Edits to a minibinder against the antirestriction protein ArdA from Xanthomonadaceae

Target sequence: MCGPSFVWRFPMTRILLSVRAAGAEDSRHDQKWVEVADADVIRRTIAQSLGGSHQEGAQDWCVLAYEGLPDFGPHPDLDELLAWLDAVDEYGPAFEALWATGAFGRVLQAAEAFADSYQGTYADAASWASHTLALLGHRIDAQTDLDAYARASVAKGRVRLMPAVDGGIHVFWND

Starting binder sequence: MDREKIRRIAEYFVRKYQDELGLPDSEVDYFTDRFVALIIENGLDPIVPEDPEDLSPKDRKKMVRYLRKFQKMWSNAKEYQ

Predicted structure:
């Protein structure tokens, strides 16, 4: 129903918190959007909403929605949310792509793997092959089959190519 | 200006990790020359001390990380040919 917006909103990183209301019936929860900027601020917000009289922990709150970052589930480690944002700030969209594979349980693990394996982002596989062979001092001419080099690299399990949102590819070493 | 200094640092790391890299002595000079090109291209031209031993721990880790990536690049190209 709503038409597309011509005004781009810059991404805000926020979560929709649901927290049990202090002094209310047991099932009533207050919901609000909270910016992901400081994990201790979020923890204090939760504690204040609970009123300090409740002695139970994580079951009194949950995250219902994520905006500007991936779904970390209903009871995320809040420090992991900040770590993810820091990693994206440092490494960019290629890190988001690596994280989205689901291969990593911890952001630090993914960040170290990224740092060890990321080669760059290229328009296509031939561009990656051309850049790589040229850097090694190989002559590139009309006889050089760049696509064959890239296919062989992938087929041997040496590299992984991941789609980039702009139509190119992010390239990683598999080892 | 600083390319010679970069090469001295690069060769220090290549020699230090030579056994791990599986690199015969006959290939060290060419490998090092191409590794210098990688260092320069990726903006890894550190504000380098005269002595490679004086690199900060952070810069040292970064150099080793890129050296290992370069070895994979080198090895993959050799397997293709």
């Amino acid at each position: 129903m709503c038409g597309p917006s011509f005004v781009w909103r810059f991404p805000m990183t926020r979560i929709l918190l649901s927290v049990r209301a202090a002094g209310a019936e047991d099932s009533r929860h207050d919901q609000k959007w909270v910016e992901v900027a400081d994990a201790d601020v979020i923890r204090r917000t939760i504690a204040q909403s609970l009123g300090g009289s409740h002695q139970e922990g994580a079951q009194d709150w949950c995250v219902l929605a994520y905006e500007g970052l991936p779904d970390f589930g209903p009871h995320p480690d809040l420090d992991e949310l900040l770590a993810w944002l820091d990693a994206v700030d440092e490494y960019g969209p290629a890190f988001e792509a690596l994280w989205a594979t689901g291969a990593f349980g911890r952001v630090l693990q993914a960040a170290e793997a990224f740092a060890d394996s990321y080669q760059g982002t290229y328009a296509d596989a031939a561009s990656w092959a051309s850049h790589t062979l040229a850097l090694l001092g190989h002559r590139i001419d009309a006889q050089t089959d760049l696509d064959a080099y890239a296919r062989a690299s992938v087929a041997k399990g040496r590299v992984r190519l991941m789609p980039a949102v702009d139509g190119g590819i992010h390239v990683f070493w598999n080892d | 200006m600083d390319r010679e200094k970069i090469r001295r640092i690069a060769e220090y790391f290549v020699r230090k990790y030579q056994d791990e890299l599986g690199l015969p002595d006959s290939e060290v000079d060419y490998f090092t020359d191409r590794f210098v090109a990688l260092i320069i291209e990726n903006g890894l031209d550190p504000i380098v001390p005269e002595d490679p031993e004086d690199l900060s721990p952070k810069d040292r880790k970064k150099m080793v990380r890129y050296l290992r990536k370069f070895q994979k690049m080198w090895s993959n190209a050799k397997e293709y040919q």

All structures and binding effects described here are predicted by computation, and none has been measured in a laboratory.

Round 1 makes the binder edit Ala77Gly, and computed binding goes down sharply. Ala77, in helix 3, lightly brushes the target's Leu133, Leu136, His138 and Tyr149; glycine no longer reaches Leu136. Farther away, the binder's Lys61 and Arg65 lose their salt bridges to target Glu112. Losing the methyl group may loosen the helix, though the local contacts hardly explain so large a drop. The starting design remains the current lead.

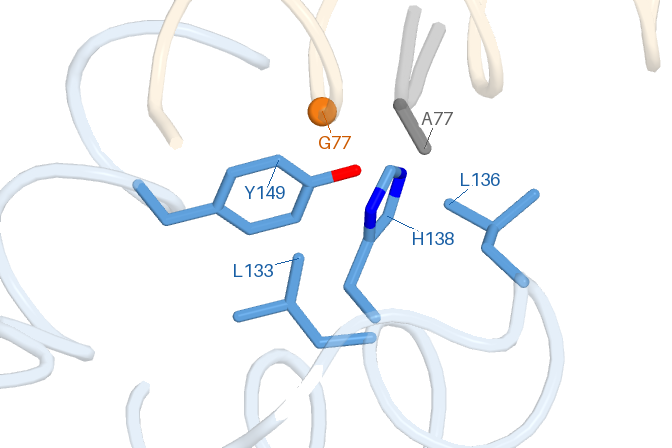
Ala77Gly beside target Leu133, Leu136, His138 and Tyr149, with the old side chain gray, the new one orange and target residues blue. In every panel, a dashed line is a polar contact in that particular model; the description keeps to bonds found in a majority of the models.

Round 2 tries Tyr30Arg + Arg34Ala + Asn76Asp + Glu79Asn, which is predicted to bind more weakly. Arg30 keeps a hydrogen bond to the target's Leu136 backbone, but Ala34 loses the one to Leu135. Asp76 trades hydrogen bonds with target Tyr149 and Ser153 for salt bridges with Lys156 and Arg158, while Asn79 disengages and the binder shifts. The new charge pairs apparently do not repay these losses, and the edits are dropped.

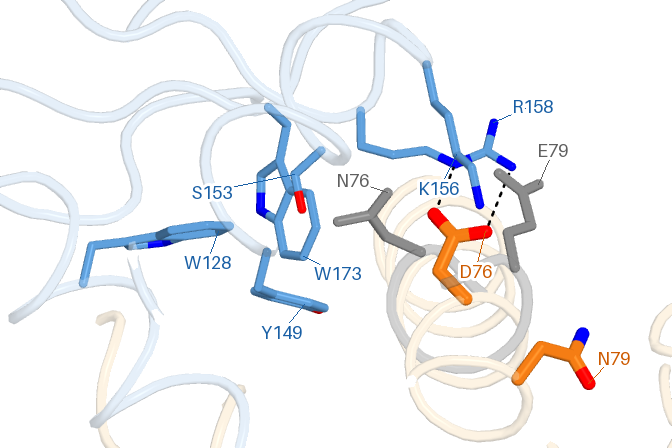
Asn76Asp and Glu79Asn near target Tyr149, Ser153, Lys156 and Arg158.

In round 3, Arg34Glu + Glu41Asn + Asn76Glu + Glu79Gln lowers computed binding greatly. The variant cannot be placed reliably, so its contacts are unknown. The replaced residues bonded to the target's Leu135 backbone, His131, Tyr149, Ser153 and Arg158, so several polar anchors are probably disturbed together. The current lead stands.

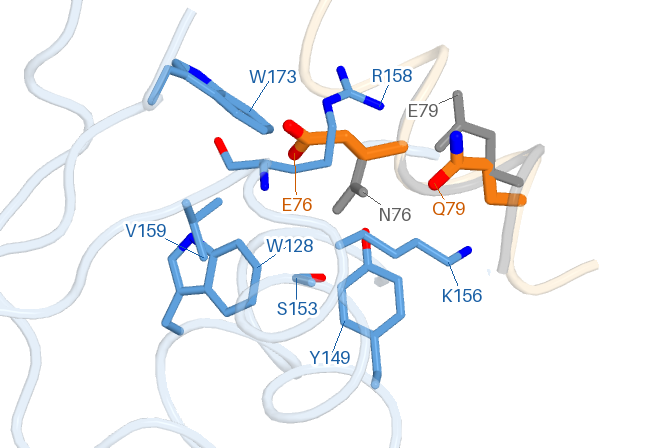
Asn76Glu and Glu79Gln laid onto the earlier design's pose, near target Tyr149, Ser153, Lys156 and Arg158.

Round 4 introduces Tyr80Phe, and the design is predicted to bind more tightly. Tyr80, in the loop after helix 3, rests against target Tyr149 and Ala152; phenylalanine keeps these and adds Ala148. The binder's Ala77 backbone also gains a hydrogen bond to Tyr149, and its Lys69 reaches Trp173. A ring without a hydroxyl plausibly suits this nonpolar patch better. The variant becomes the current lead.

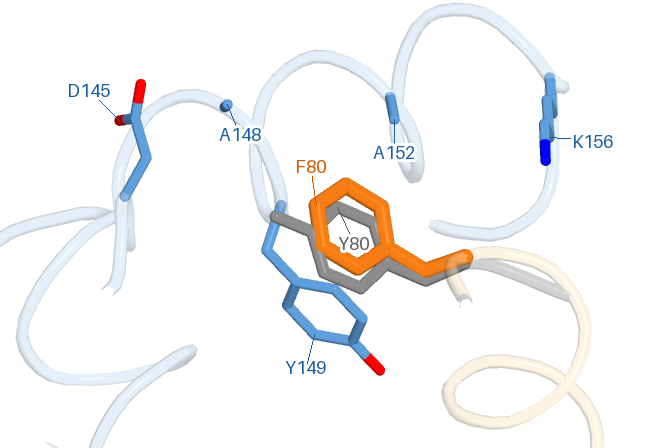
Tyr80Phe beside target Ala148, Tyr149 and Ala152.

With Ser75Asp in round 5, computed binding is essentially unchanged. Ser75, in helix 3, hydrogen-bonds to target Arg158, whereas aspartate finds no lasting partner despite its complementary charge. That bond seems to contribute little, and the edit is not kept.

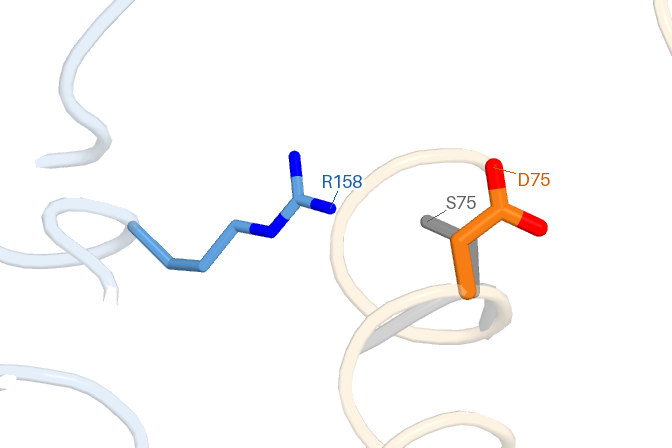
Ser75Asp near target Arg158.

Round 6 tests Met73Lys, and computed binding goes down. Met73, in helix 3, nestles among the target's Thr132, Leu135, Leu136 and Trp173. Lysine keeps these neighbors and adds a hydrogen bond to Gln119, but the Lys69 contact with Trp173 and the Ala77 bond to Tyr149 vanish. Placing a charge in this largely hydrophobic pocket likely costs more than the new bond returns. Methionine stays.

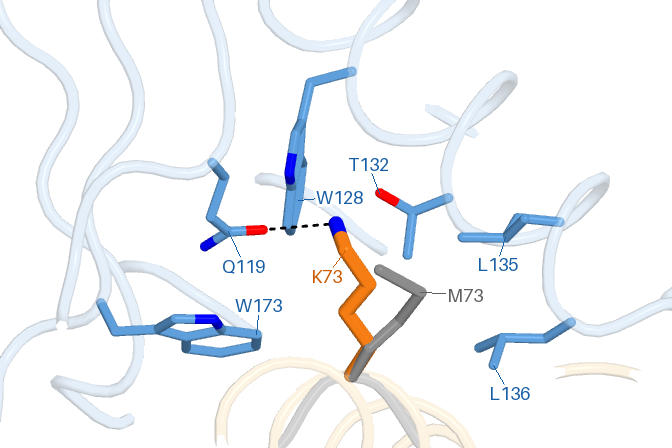
Met73Lys among target Gln119, Thr132, Leu135, Leu136 and Trp173.

Round 7 combines Tyr30Val + Met73Trp + Asn76Val + Glu79Phe, and much weaker binding is predicted. No dependable binding arrangement emerges. Tryptophan may crowd the Met73 pocket, and the other side chains cannot reproduce the polar links to target Leu136, Tyr149, Ser153 and Arg158. None of the edits is retained.

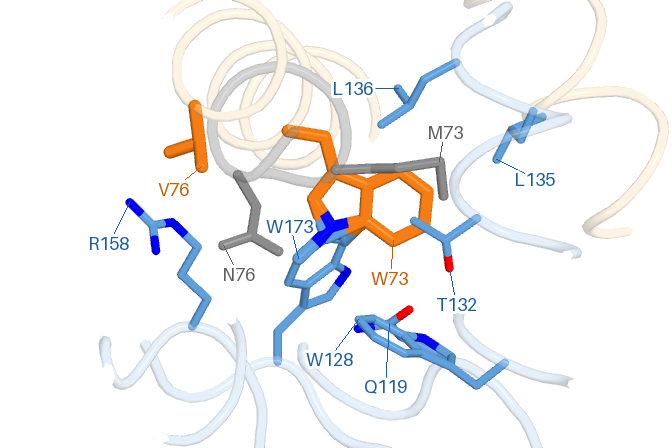
Met73Trp and Asn76Val near target Thr132, Leu135, Leu136, Arg158 and Trp173.

For Arg34Tyr + Lys69Gln + Phe70Pro + Glu79Pro in round 8, computed binding falls steeply. The binder's position is uncertain. In the current lead, Lys69 bonds to the backbone of target Ala115 and Tyr118, and Phe70 leans on Leu136. Besides altering these side chains, the set puts prolines into helix 3, which could distort the main binding surface. It is discarded.

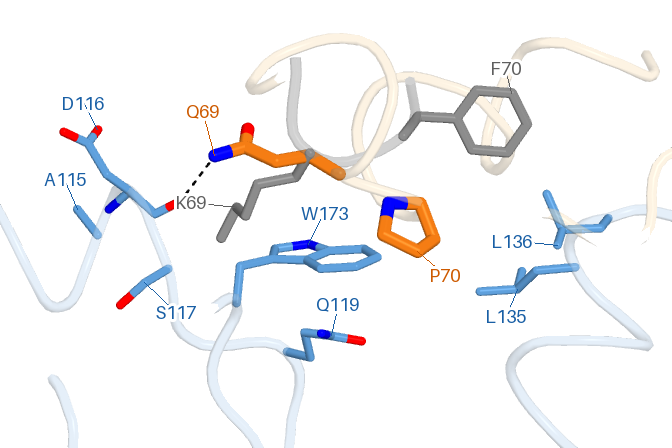
Lys69Gln and Phe70Pro near target Ala115, Asp116, Leu136 and Trp173.

Round 9 brings Leu55Met + Lys58Glu + Ala77Gly + Glu79Asp, and computed binding goes up. Binder positions 55 and 58 make no persistent target contact before or after. Gly77 keeps the backbone bond to Tyr149, and the shorter Asp79 pairs with target Lys156 instead of Arg158. The binder's Asn76 gains hydrogen bonds to Arg158 and, through its backbone, to Tyr149. Phe80 leaves Ala148 and Ala152 and now lies among Leu133, His138, Thr144 and Tyr149.

This end of the binder appears to settle more snugly, though no one edit can be credited. Ala77Gly was unfavorable alone in round 1, so either its effect depends on its neighbors or the other edits outweigh it. The whole set passes into the current lead.

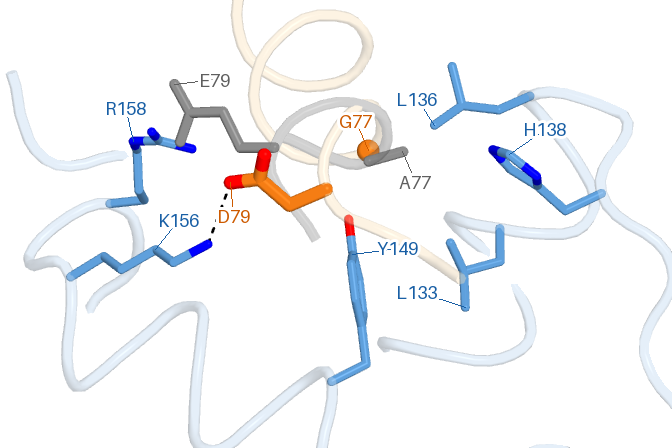
Ala77Gly and Glu79Asp near target Tyr149, Lys156 and Arg158.

Round 10 applies Arg34Asp + Glu41Trp + Lys61Arg + Asn76Asp, which is predicted to bind far more weakly. The modelled complex is too uncertain to read. Arg34 and Glu41 had tied helix 2 to target Leu135 and His131, and Lys61 had paired with Glu112. Aspartate at 76 also lacks the amide that can both donate and accept hydrogen bonds, a possible further cost. The current lead is unchanged.

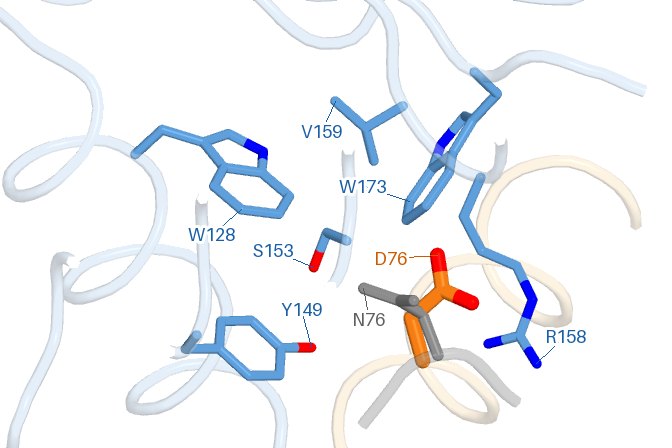
Asn76Asp laid onto the earlier design's pose, near target Tyr149, Ser153, Arg158 and Trp173.

In round 11, Ala37Ile + Leu38Phe + Asp79Glu + Phe80Val sends computed binding well down. The larger helix 2 residues at 37 and 38 still meet only target Leu135. Glu79 returns to Arg158, and Val80 touches Tyr149 and Ala152 but not Leu133, His138 or Thr144. The binder's Lys69 also loses Ser117 and Trp173. Valine may be too small to replace the ring, although the edits are not tested separately. They are set aside.

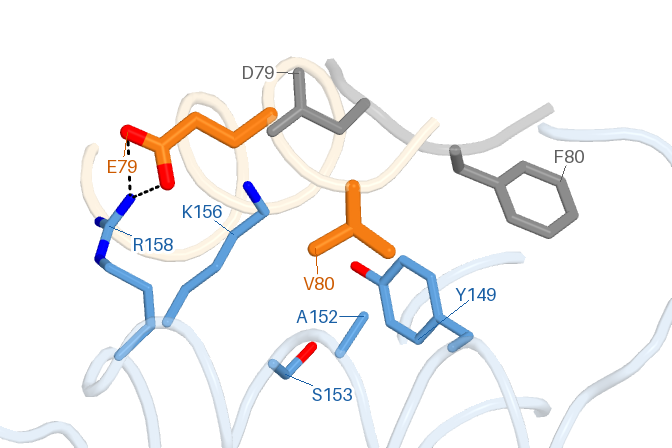
Phe80Val and Asp79Glu, with the old binder laid onto the new pose, near target Tyr149, Ala152, Lys156 and Arg158.

Round 12 examines Leu38Ile + Glu41Asp + Asp79Glu + Phe80Tyr, and the prediction is for markedly weaker binding. Ile38 and Asp41 keep their target partners and add Trp173 and Leu135, respectively, while Glu79 still pairs with Lys156. Tyr80 leaves Leu133, His138 and Thr144 and hydrogen-bonds to the Ala148 backbone. The binder shifts, and its Lys61 and Arg65 release Glu112. The local gains seem to come at the expense of the overall fit, so the current lead is retained.

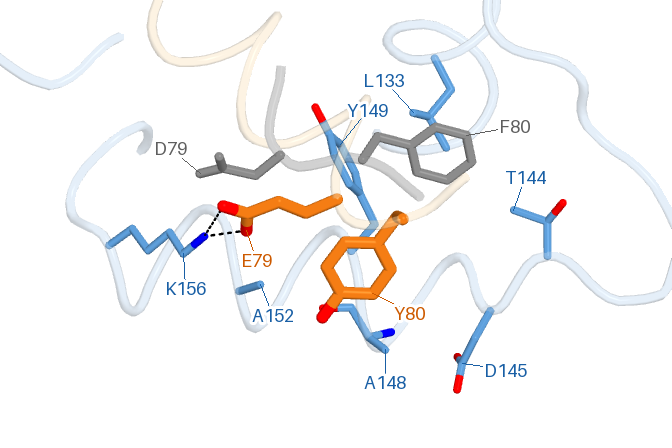
Phe80Tyr and Asp79Glu near target Leu133, Thr144, Ala148, Tyr149 and Lys156.

Round 13 makes Arg34Phe + Leu38Met + Arg65Lys + Phe80Arg, and computed binding drops heavily. No trustworthy placement is found. Phenylalanine cannot supply Arg34's hydrogen bond, lysine may not span target Glu112 and Asp116 as Arg65 does, and Arg80 brings charge to a site that held a nonpolar ring. The edits are not adopted.

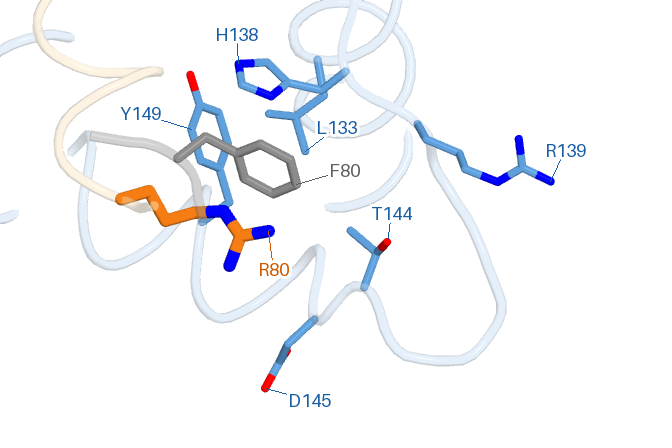
Phe80Arg near target Leu133, His138, Arg139, Thr144 and Tyr149.

With Ala37Leu + Arg65Tyr + Phe70Leu + Lys72Ile in round 14, the design is predicted to bind much more weakly. Its contacts cannot be assigned. The set removes the positive charges that pair with target Glu112, Asp116 and Asp175, a likely cost, and changes the side chains facing Leu135 and Leu136. The current lead holds.

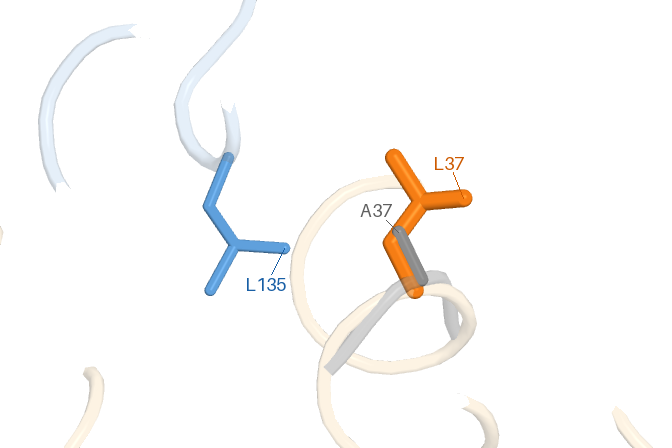
Ala37Leu laid onto the earlier design's pose, beside target Leu135.

Round 15 tries Arg34Lys + Arg65His + Phe70Ala + Lys72Arg, and computed binding goes down by a wide margin. The docking arrangement is unresolved. Positions 34 and 72 keep their charge, but histidine is shorter than Arg65 and mostly neutral, and alanine removes the ring beside target Leu136. Either loss could contribute, and the variant is not carried forward.

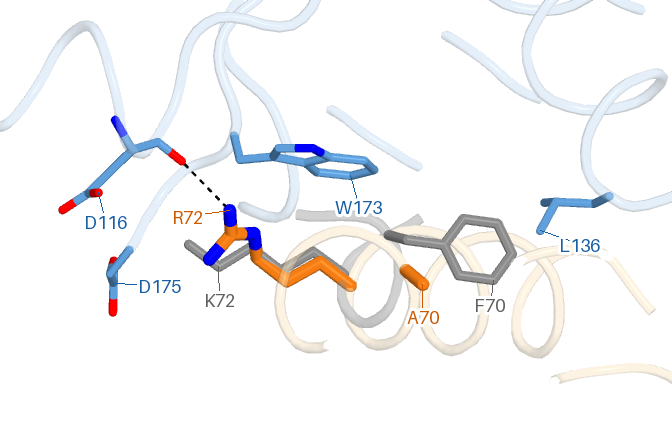
Lys72Arg and Phe70Ala near target Asp116, Leu136, Trp173 and Asp175.

The best design overall comes from round 9 and carries Leu55Met + Lys58Glu + Ala77Gly + Glu79Asp + Tyr80Phe. It is predicted to bind far more tightly than the start, with a confidently modelled interface.

Final binder sequence: MDREKIRRIAEYFVRKYQDELGLPDSEVDYFTDRFVALIIENGLDPIVPEDPEDMSPEDRKKMVRYLRKFQKMWSNGKDFQ

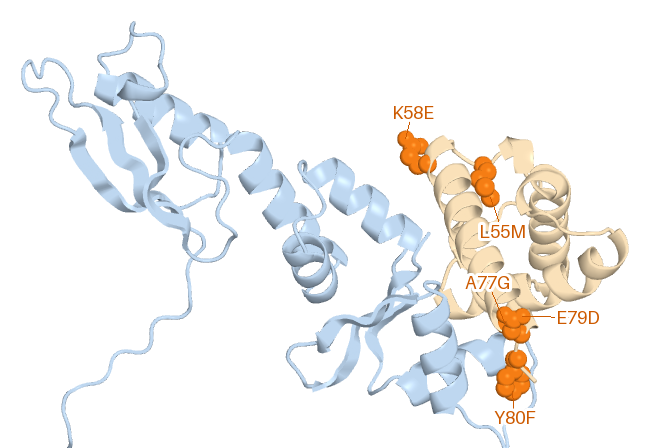
The whole final complex, with the target pale blue, the binder pale orange and side chains that differ from the start as orange spheres.

The predictions favor a binder that covers the target's Leu135, Leu136 and Trp173 with hydrophobic side chains, supplied here by Leu38, Phe70, Met73 and Trp74, and sets a nonpolar ring at 80 against Tyr149. Single edits support methionine over lysine at 73 and phenylalanine over tyrosine at 80.

Around this core, the favored design uses Asn76 to hydrogen-bond with target Tyr149, Ser153 and Arg158, and Asp79 to pair with Lys156. Positive side chains at binder positions 61, 65 and 72 meet Glu112, Asp116 and Asp175. The binder's Tyr30, Arg34 and Lys69 bond to the target backbone, and its Glu41 to His131. Evidence for these polar positions comes only from contacts and combined edits.

The computed results argue against charge at 73, prolines in helix 3, glycine at 77 without the accompanying edits, and replacing several polar anchors at once.